Our target is a thioesterase domain-containing protein from Parvularcula.

Here is its sequence: MTDDFFPPANDAAIARIDDWRDRSSVLQWLAFSASIDDDGLLYRLSFAEHHIGNPAIRAIHGGVVSSFLQVCALAEIRGRGGPTITAKPVSVHCDFLRPAKGEDLLGRAVVIQRGTRLVFLELTGFQSDAGKPVAKANVAIRLHTDDTA

And here is the starting minibinder: MEKPVLKFELIREVPNPDDPNRADAIFRMTERDADGRVVGSLLIHFRNIARELLESIDGYTMRLPQ

Modelled complex:
């Protein structure tokens, strides 16, 4: 989904996200990646057994799901925002709607509003059916754009 | 060196008065490096979370590779 708050997703955004993943133990643990489709950046947690939190039903741990969505929000800003943008999460509100199965988890970010210092995003986590999300999050991110550098 | 960790700790919960198996909850998520220094901290709010899920998240620790 394209908005006017940030440049459209492109191969440079993917490259920045890949570079961040290469330097981040959290993103590597999450097996985090991003791709581009007709709706913009599509995020993925590539399922691994260490992601399971409830082995009885083989559900991905809620801390993993919420961390994935928070990473998606940061990836949207750091990917689309360019190489000099500095972004830190300020708040995360997460709703668990359905158990996340032991399968790949997908994520989509929508930028709702961009102010001078704060960006608000809605994150949706889903698996086989985007119409039946497993989780949603609202994330506030503080920007430190380095216009003087 | 110790492996970096990402840990979830319950700060506050407010049980749902109409459903004792659900609550609102606030967790602190803290990332520490191999030396034990805090390198990130964030509050995460869960609305009307199932108590079983809340309990599974409290104290959860991801031991991150070096």

Every structure and binding effect we'll discuss is predicted by computer, not measured in a laboratory.

## F8L and I44V

If you make the replacements F8L and I44V in this binder, predicted binding to the target goes down sharply. In the starting design, our parent sequence, F8 on the first strand rests against target G63, and I44 on the third strand against target V92. The variant has no reliable bound structure. Both side chains shrink, so they may leave gaps, but we can't separate their effects.

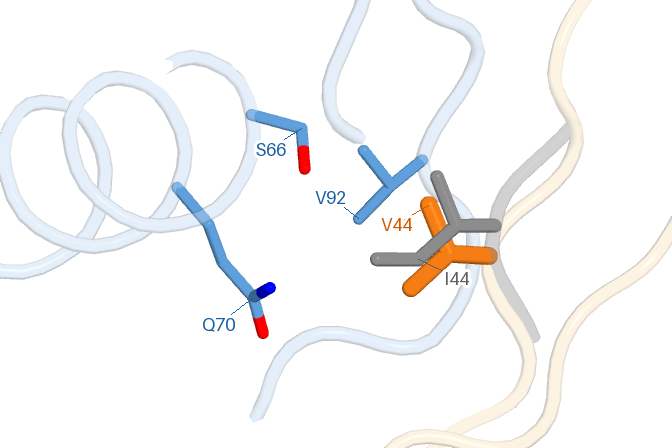
I44V beside target S66, Q70 and V92, with the old side chain in gray, the new one in orange and target residues in blue. In every panel, a dashed line is a polar contact in that particular model; a bond that most other predictions lack is treated as absent in the text.

## F46L and I57L

Modeling suggests that, with F46L and I57L, the binder loses much of its affinity. Binder F46, on the third strand, lies against target S66, C94 and F96, while I57, in the binder's helix, meets target H61, G62 and F96. The variant can't be placed with confidence, and this pair alone doesn't tell us which leucine is responsible.

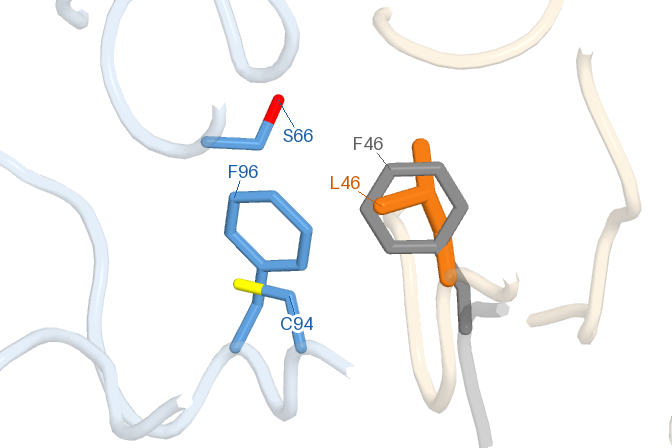
F46L with target S66, C94 and F96.

## L43M and Y60N

With L43M and Y60N, the modeled complex seems far more loosely bound. Binder L43 only grazes target V92, whereas Y60, on the fourth strand, sits against target H61 and V64. Trading that ring for a small polar amide is the likelier cause, though we have no dependable structure to check.

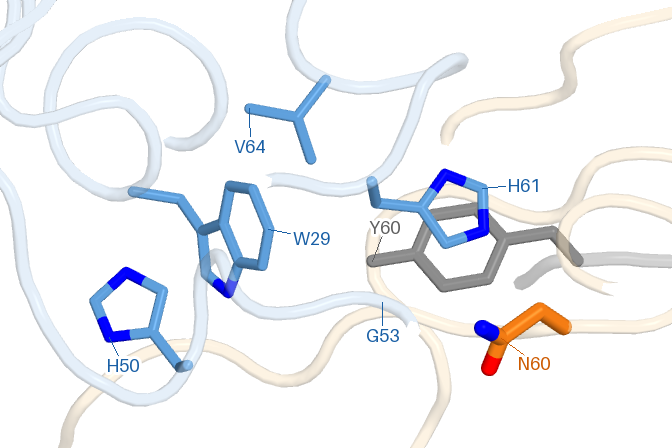
Y60N among target W29, H50, H61 and V64.

## I57V and Y60F

Introduced into the binder, I57V and Y60F give a predicted affinity that is badly compromised. The shorter V57 keeps target H61 and G62 but misses F96. Binder F60, lacking the hydroxyl, keeps target H61 and V64 and adds W29.

The changes spread. Binder F46 trades target C94 for G62, L53 leaves target F96, and L64 leaves target W29. New hydrogen bonds from binder R47 and N48 to the backbone of target F96 apparently don't compensate.

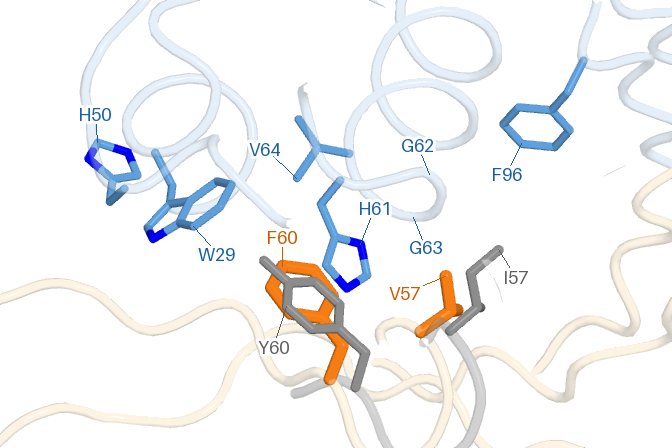
I57V and Y60F with target W29, H61, G62, V64 and F96.

## F46R

The F46R variant's computed affinity, compared with that of the parent sequence, is much lower. This time the replacement stands alone. We lose the ring that meets target S66, C94 and F96, and no convincing complex emerges. Arginine probably pays heavily to bring its charge into such a largely nonpolar spot.

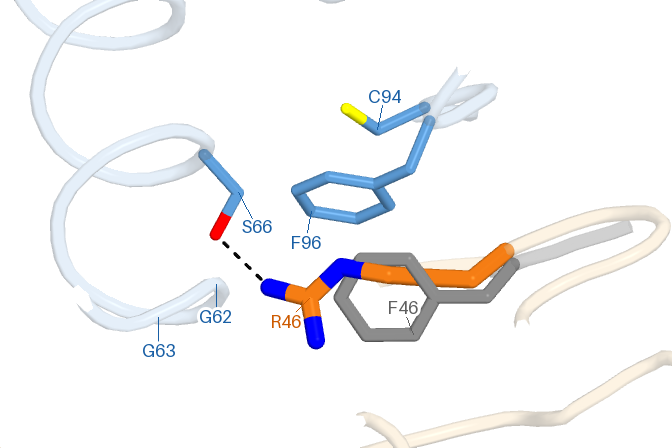
F46R near target G62, G63, S66, C94 and F96.

## M62D

The predicted effect of M62D on affinity is strongly detrimental. Binder M62, on the fourth strand, lays a long, flexible side chain against target W29 and V64. Aspartate is short and charged, so it presumably neither fills that space nor tolerates burial. How this variant would sit on the target is uncertain.

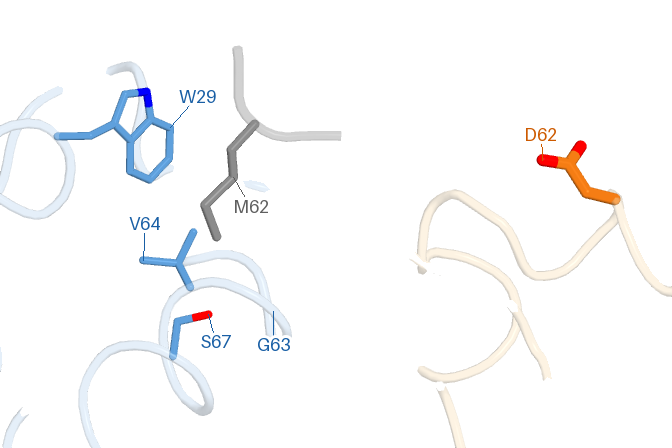
M62D, laid onto the parent sequence's pose, with target W29, G63, V64 and S67.

## I57A and P65L

If you make I57A and P65L, binding is expected to fall steeply. Alanine barely reaches target H61. In the binder's tail, P65 had rested on target W29 and made a backbone hydrogen bond to target S25; leucine meets target H50 instead. Binder F46 and L53 also lose target C94 and F96, respectively, so the cost could arise around the helix, the tail or both.

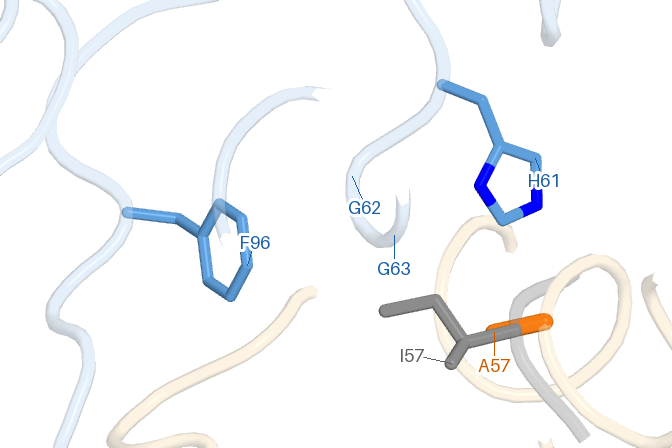
I57A with target H61, G62, G63 and F96.

## L6Y and F46I

Modeling suggests that L6Y and F46I together cost the binder a great deal of affinity. On its first strand, L6 only brushes target S67, while tyrosine reaches target V26. Binder I46 keeps target C94 and F96 but gives up S66. That fits a need for the full ring at 46, although the tyrosine may contribute to the loss.

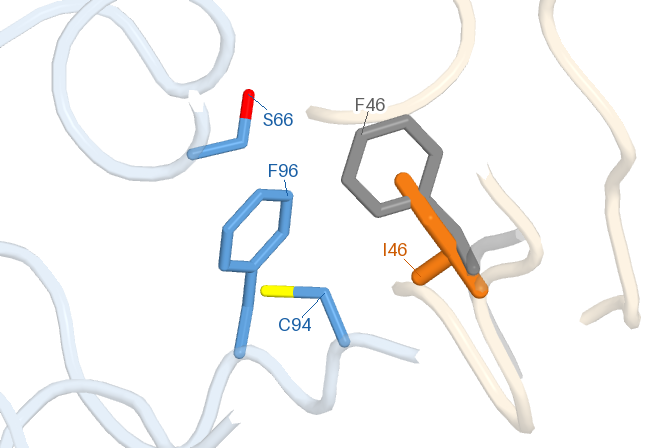
F46I beside target S66, C94 and F96.

## I49M

With I49M, the predicted complex seems more loosely bound. This binder loop residue leans on target F96 before and after, so the contacts don't explain the drop. Perhaps the stiffer, branched isoleucine gives up less freedom on binding than methionine does.

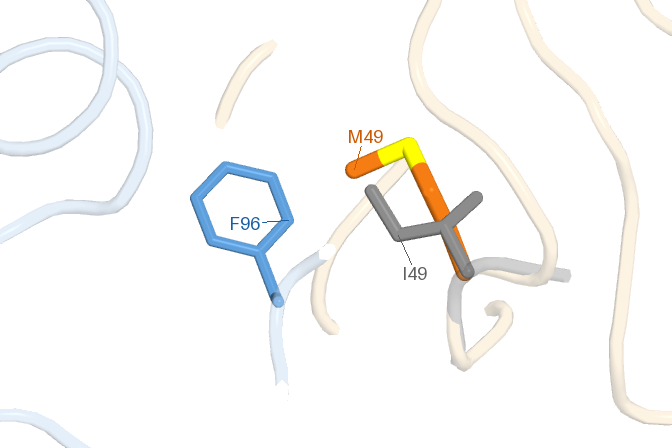
I49M next to target F96.

## Y60L and R63I

Introduced together, Y60L and R63I leave the computed affinity severely weakened, with no trustworthy bound arrangement. Binder R63 had hardly touched target W29, so suspicion falls on removing the Y60 ring from target H61 and V64. Being hydrophobic may not be enough there, but R63I could matter too.

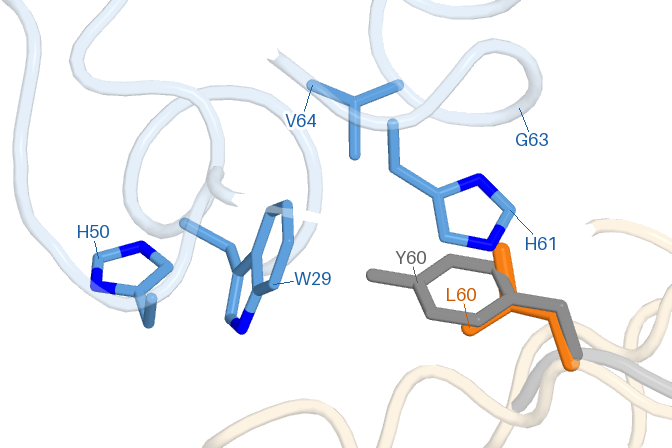
Y60L among target W29, H50, H61 and V64.

## L53F and L64M

The variant carrying L53F and L64M has a lower predicted affinity than the parent sequence. In the binder's helix, the larger F53 keeps target F96 and adds G62. In the tail, L64 had covered target S25, V26 and W29, and methionine keeps only S25. Lost hydrophobic packing in the tail may outweigh the added contact, or the new ring may itself fit poorly.

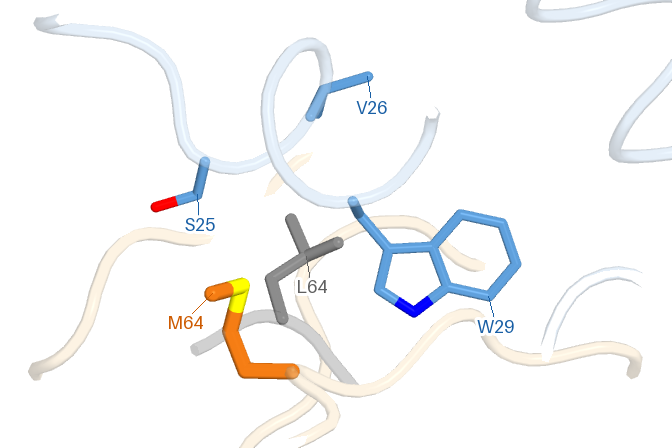
L64M with target S25, V26 and W29.

## L43V and I49F

The expected effect of L43V and I49F on affinity is highly detrimental. Binder residue 43 still just skims target V92, and residue 49 still meets target F96. But binder L53 and I57 both lose F96, and F46 loses target C94, even as R47 gains target H93. The bulkier ring at 49 may be displacing its neighbors.

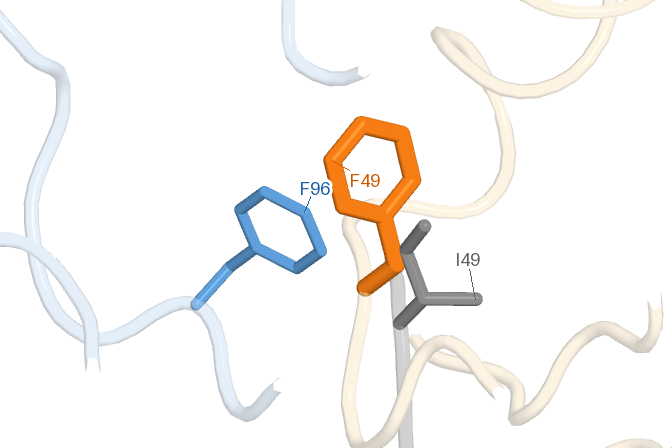
I49F beside target F96.

## I57L

If you make I57L alone, predicted binding goes up, and this variant becomes the parent sequence. Leucine keeps target H61 while releasing G62 and F96. Binder L53 picks up G62, and S56 exchanges its backbone hydrogen bond to H61 for one through its side chain. Farther away, binder V5 gains target S25 and L64 loses target W29.

Why might that help? Leucine generally suits a helix better than isoleucine, and moving the branch may let the helix settle more comfortably. It also points to F46L as the trouble in the earlier pair.

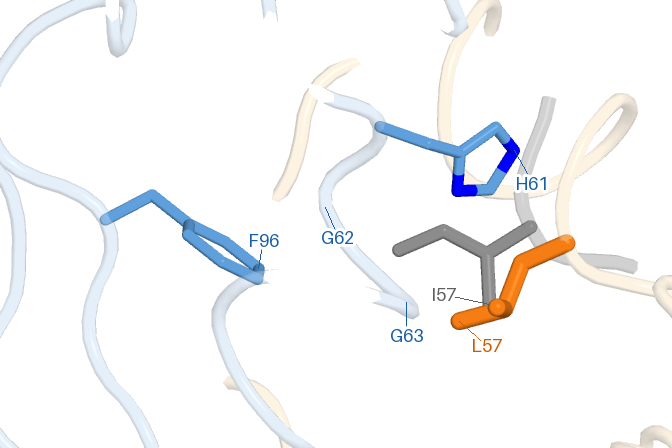
I57L with target H61, G62, G63 and F96.

## H45Y and L57F

Modeling suggests that, with H45Y and L57F, the binder loses a lot of affinity relative to our new parent sequence, and its placement becomes unclear. Binder H45 pairs through backbone hydrogen bonds with target V92 and C94, strand to strand, and lies against target H93. Tyrosine could make those same bonds, so the problem may be bulk, either there or where binder residue 57 meets target H61.

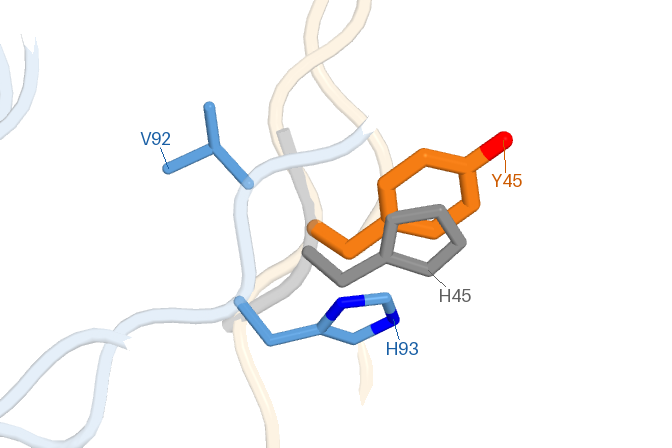
H45Y alongside target V92 and H93.

## M62L

With M62L, the computed complex seems much more loosely bound. Leucine keeps target W29 but loses V64. Binder R47 gains a backbone hydrogen bond with target C94, and Y60 reaches target G63, without rescuing the variant. Since leucine is also hydrophobic, methionine's reach and unbranched shape probably matter here.

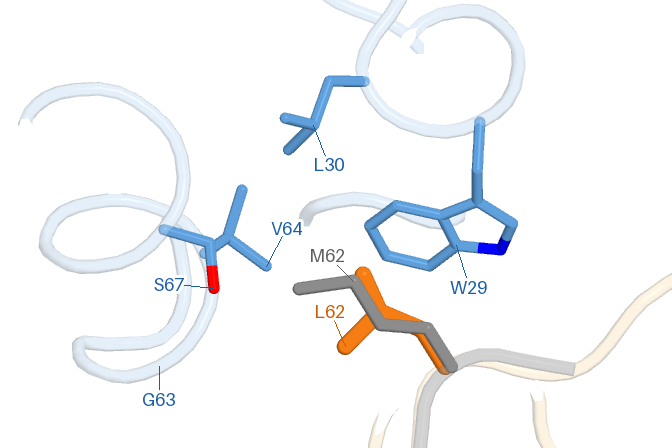
M62L among target W29, L30, G63, V64 and S67.

## M62R

Introduced into the binder, M62R gives a greatly reduced predicted affinity and no well-defined complex. Arginine has plenty of length, but it would bring a charge up against target W29 and V64. Taken with aspartate and leucine, it suggests that this site needs a side chain both slender and nonpolar.

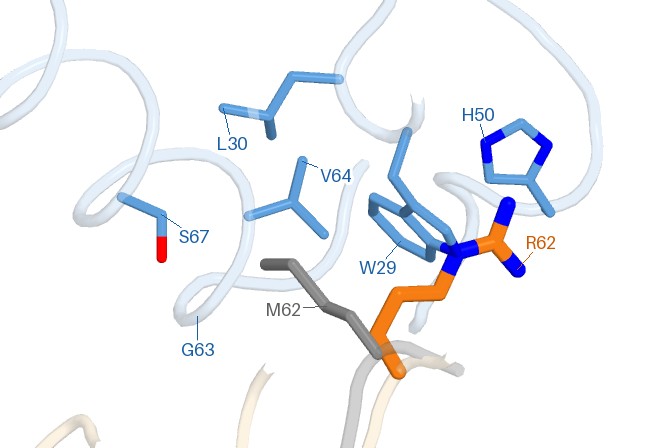
M62R, laid onto the parent sequence's pose, with target W29, L30, H50 and V64.

## G40Q

The G40Q variant's modeled affinity is about the same as that of the parent sequence. Glycine, on the binder's third strand, has no lasting contact with the target, while glutamine hydrogen-bonds to target Q70 and rests on P89. Immobilizing a flexible polar side chain and stripping away its water may cancel the gain. We don't carry this replacement forward.

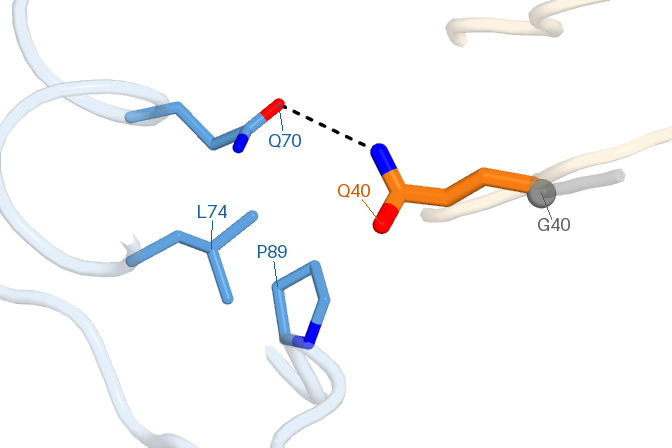
G40Q near target Q70, L74 and P89.

## I44L

The computed effect of I44L on affinity is detrimental. Either side chain meets target V92, and binder L64 even regains target W29, so the contacts offer no clear reason. Isoleucine branches close to the backbone, which tends to favor strands. That may be why a replacement that helps in the helix hurts here.

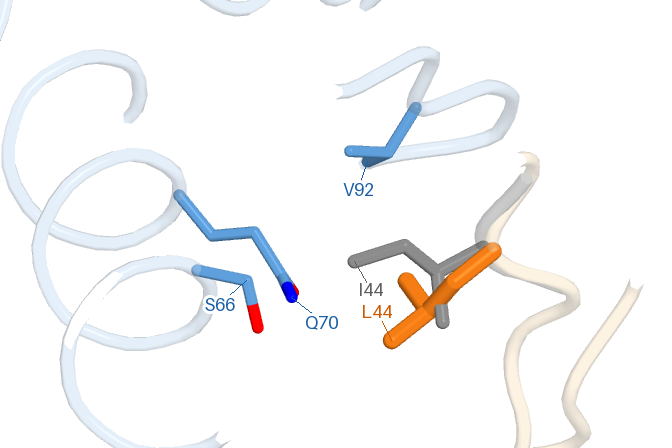
I44L with target S66, Q70 and V92.

## L6I and N21D

If you make L6I and N21D, predicted binding goes up, and we keep both. Binder residue 6 touches target V26 before and after, and loop residue 21 has no persistent target contact in either form.

The differences lie elsewhere. Binder L64 gains target V26 and W29, and P65 forms a backbone hydrogen bond to target S25. Meanwhile, binder V5 lets go of S25 and V26, and binder E31 of V26. Isoleucine may steady the first strand and help the tail settle, but we can't credit either replacement alone.

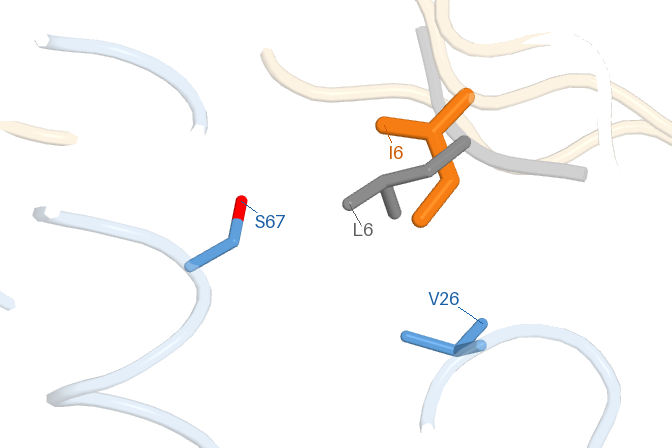
L6I beside target V26 and S67.

## What this target wants

The best design overall carries L6I, N21D and I57L, and is predicted, in a confidently modeled complex, to bind far better than the starting design.

Here is its sequence: MEKPVIKFELIREVPNPDDPDRADAIFRMTERDADGRVVGSLLIHFRNIARELLESLDGYTMRLPQ

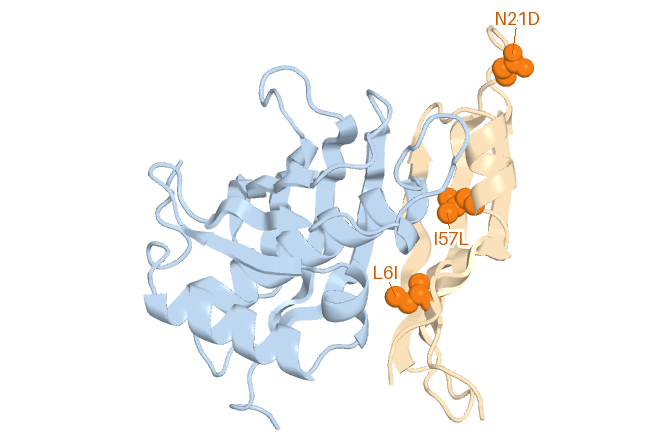
The whole final complex, with the target in pale blue, the binder in pale orange, and binder I6, D21 and L57 as orange spheres.

So what do the predictions favor? First, a binder strand paired with the target's, through backbone hydrogen bonds from H45 and R47 to target V92 and C94. Along it, binder L42 and I44 offer aliphatic packing around target V92, R47 supplies a positive charge for target D95, and F46 sets an aromatic ring against target S66, C94 and F96.

Second, they favor closely fitted side chains from target F96 across to H61 and V64. On the binder, that means isoleucine at 49, leucines at 53 and 57, a hydrogen-bonding serine at 56 and tyrosine at 60, with F8 covering target G63. Much of this evidence comes from paired replacements or contacts alone, so hold it more loosely.

Third, they favor methionine at binder position 62, spanning target W29 and V64, with nonpolar I6, L64 and P65 covering the target's S25, V26 and W29 patch.

The predictions argue against putting charge at binder positions 46 or 62, removing the ring at 46 or 60, and crowding target F96. They also caution against assuming that an extra contact helps or that similar hydrophobic residues are interchangeable: on this surface, even the position of a branch matters.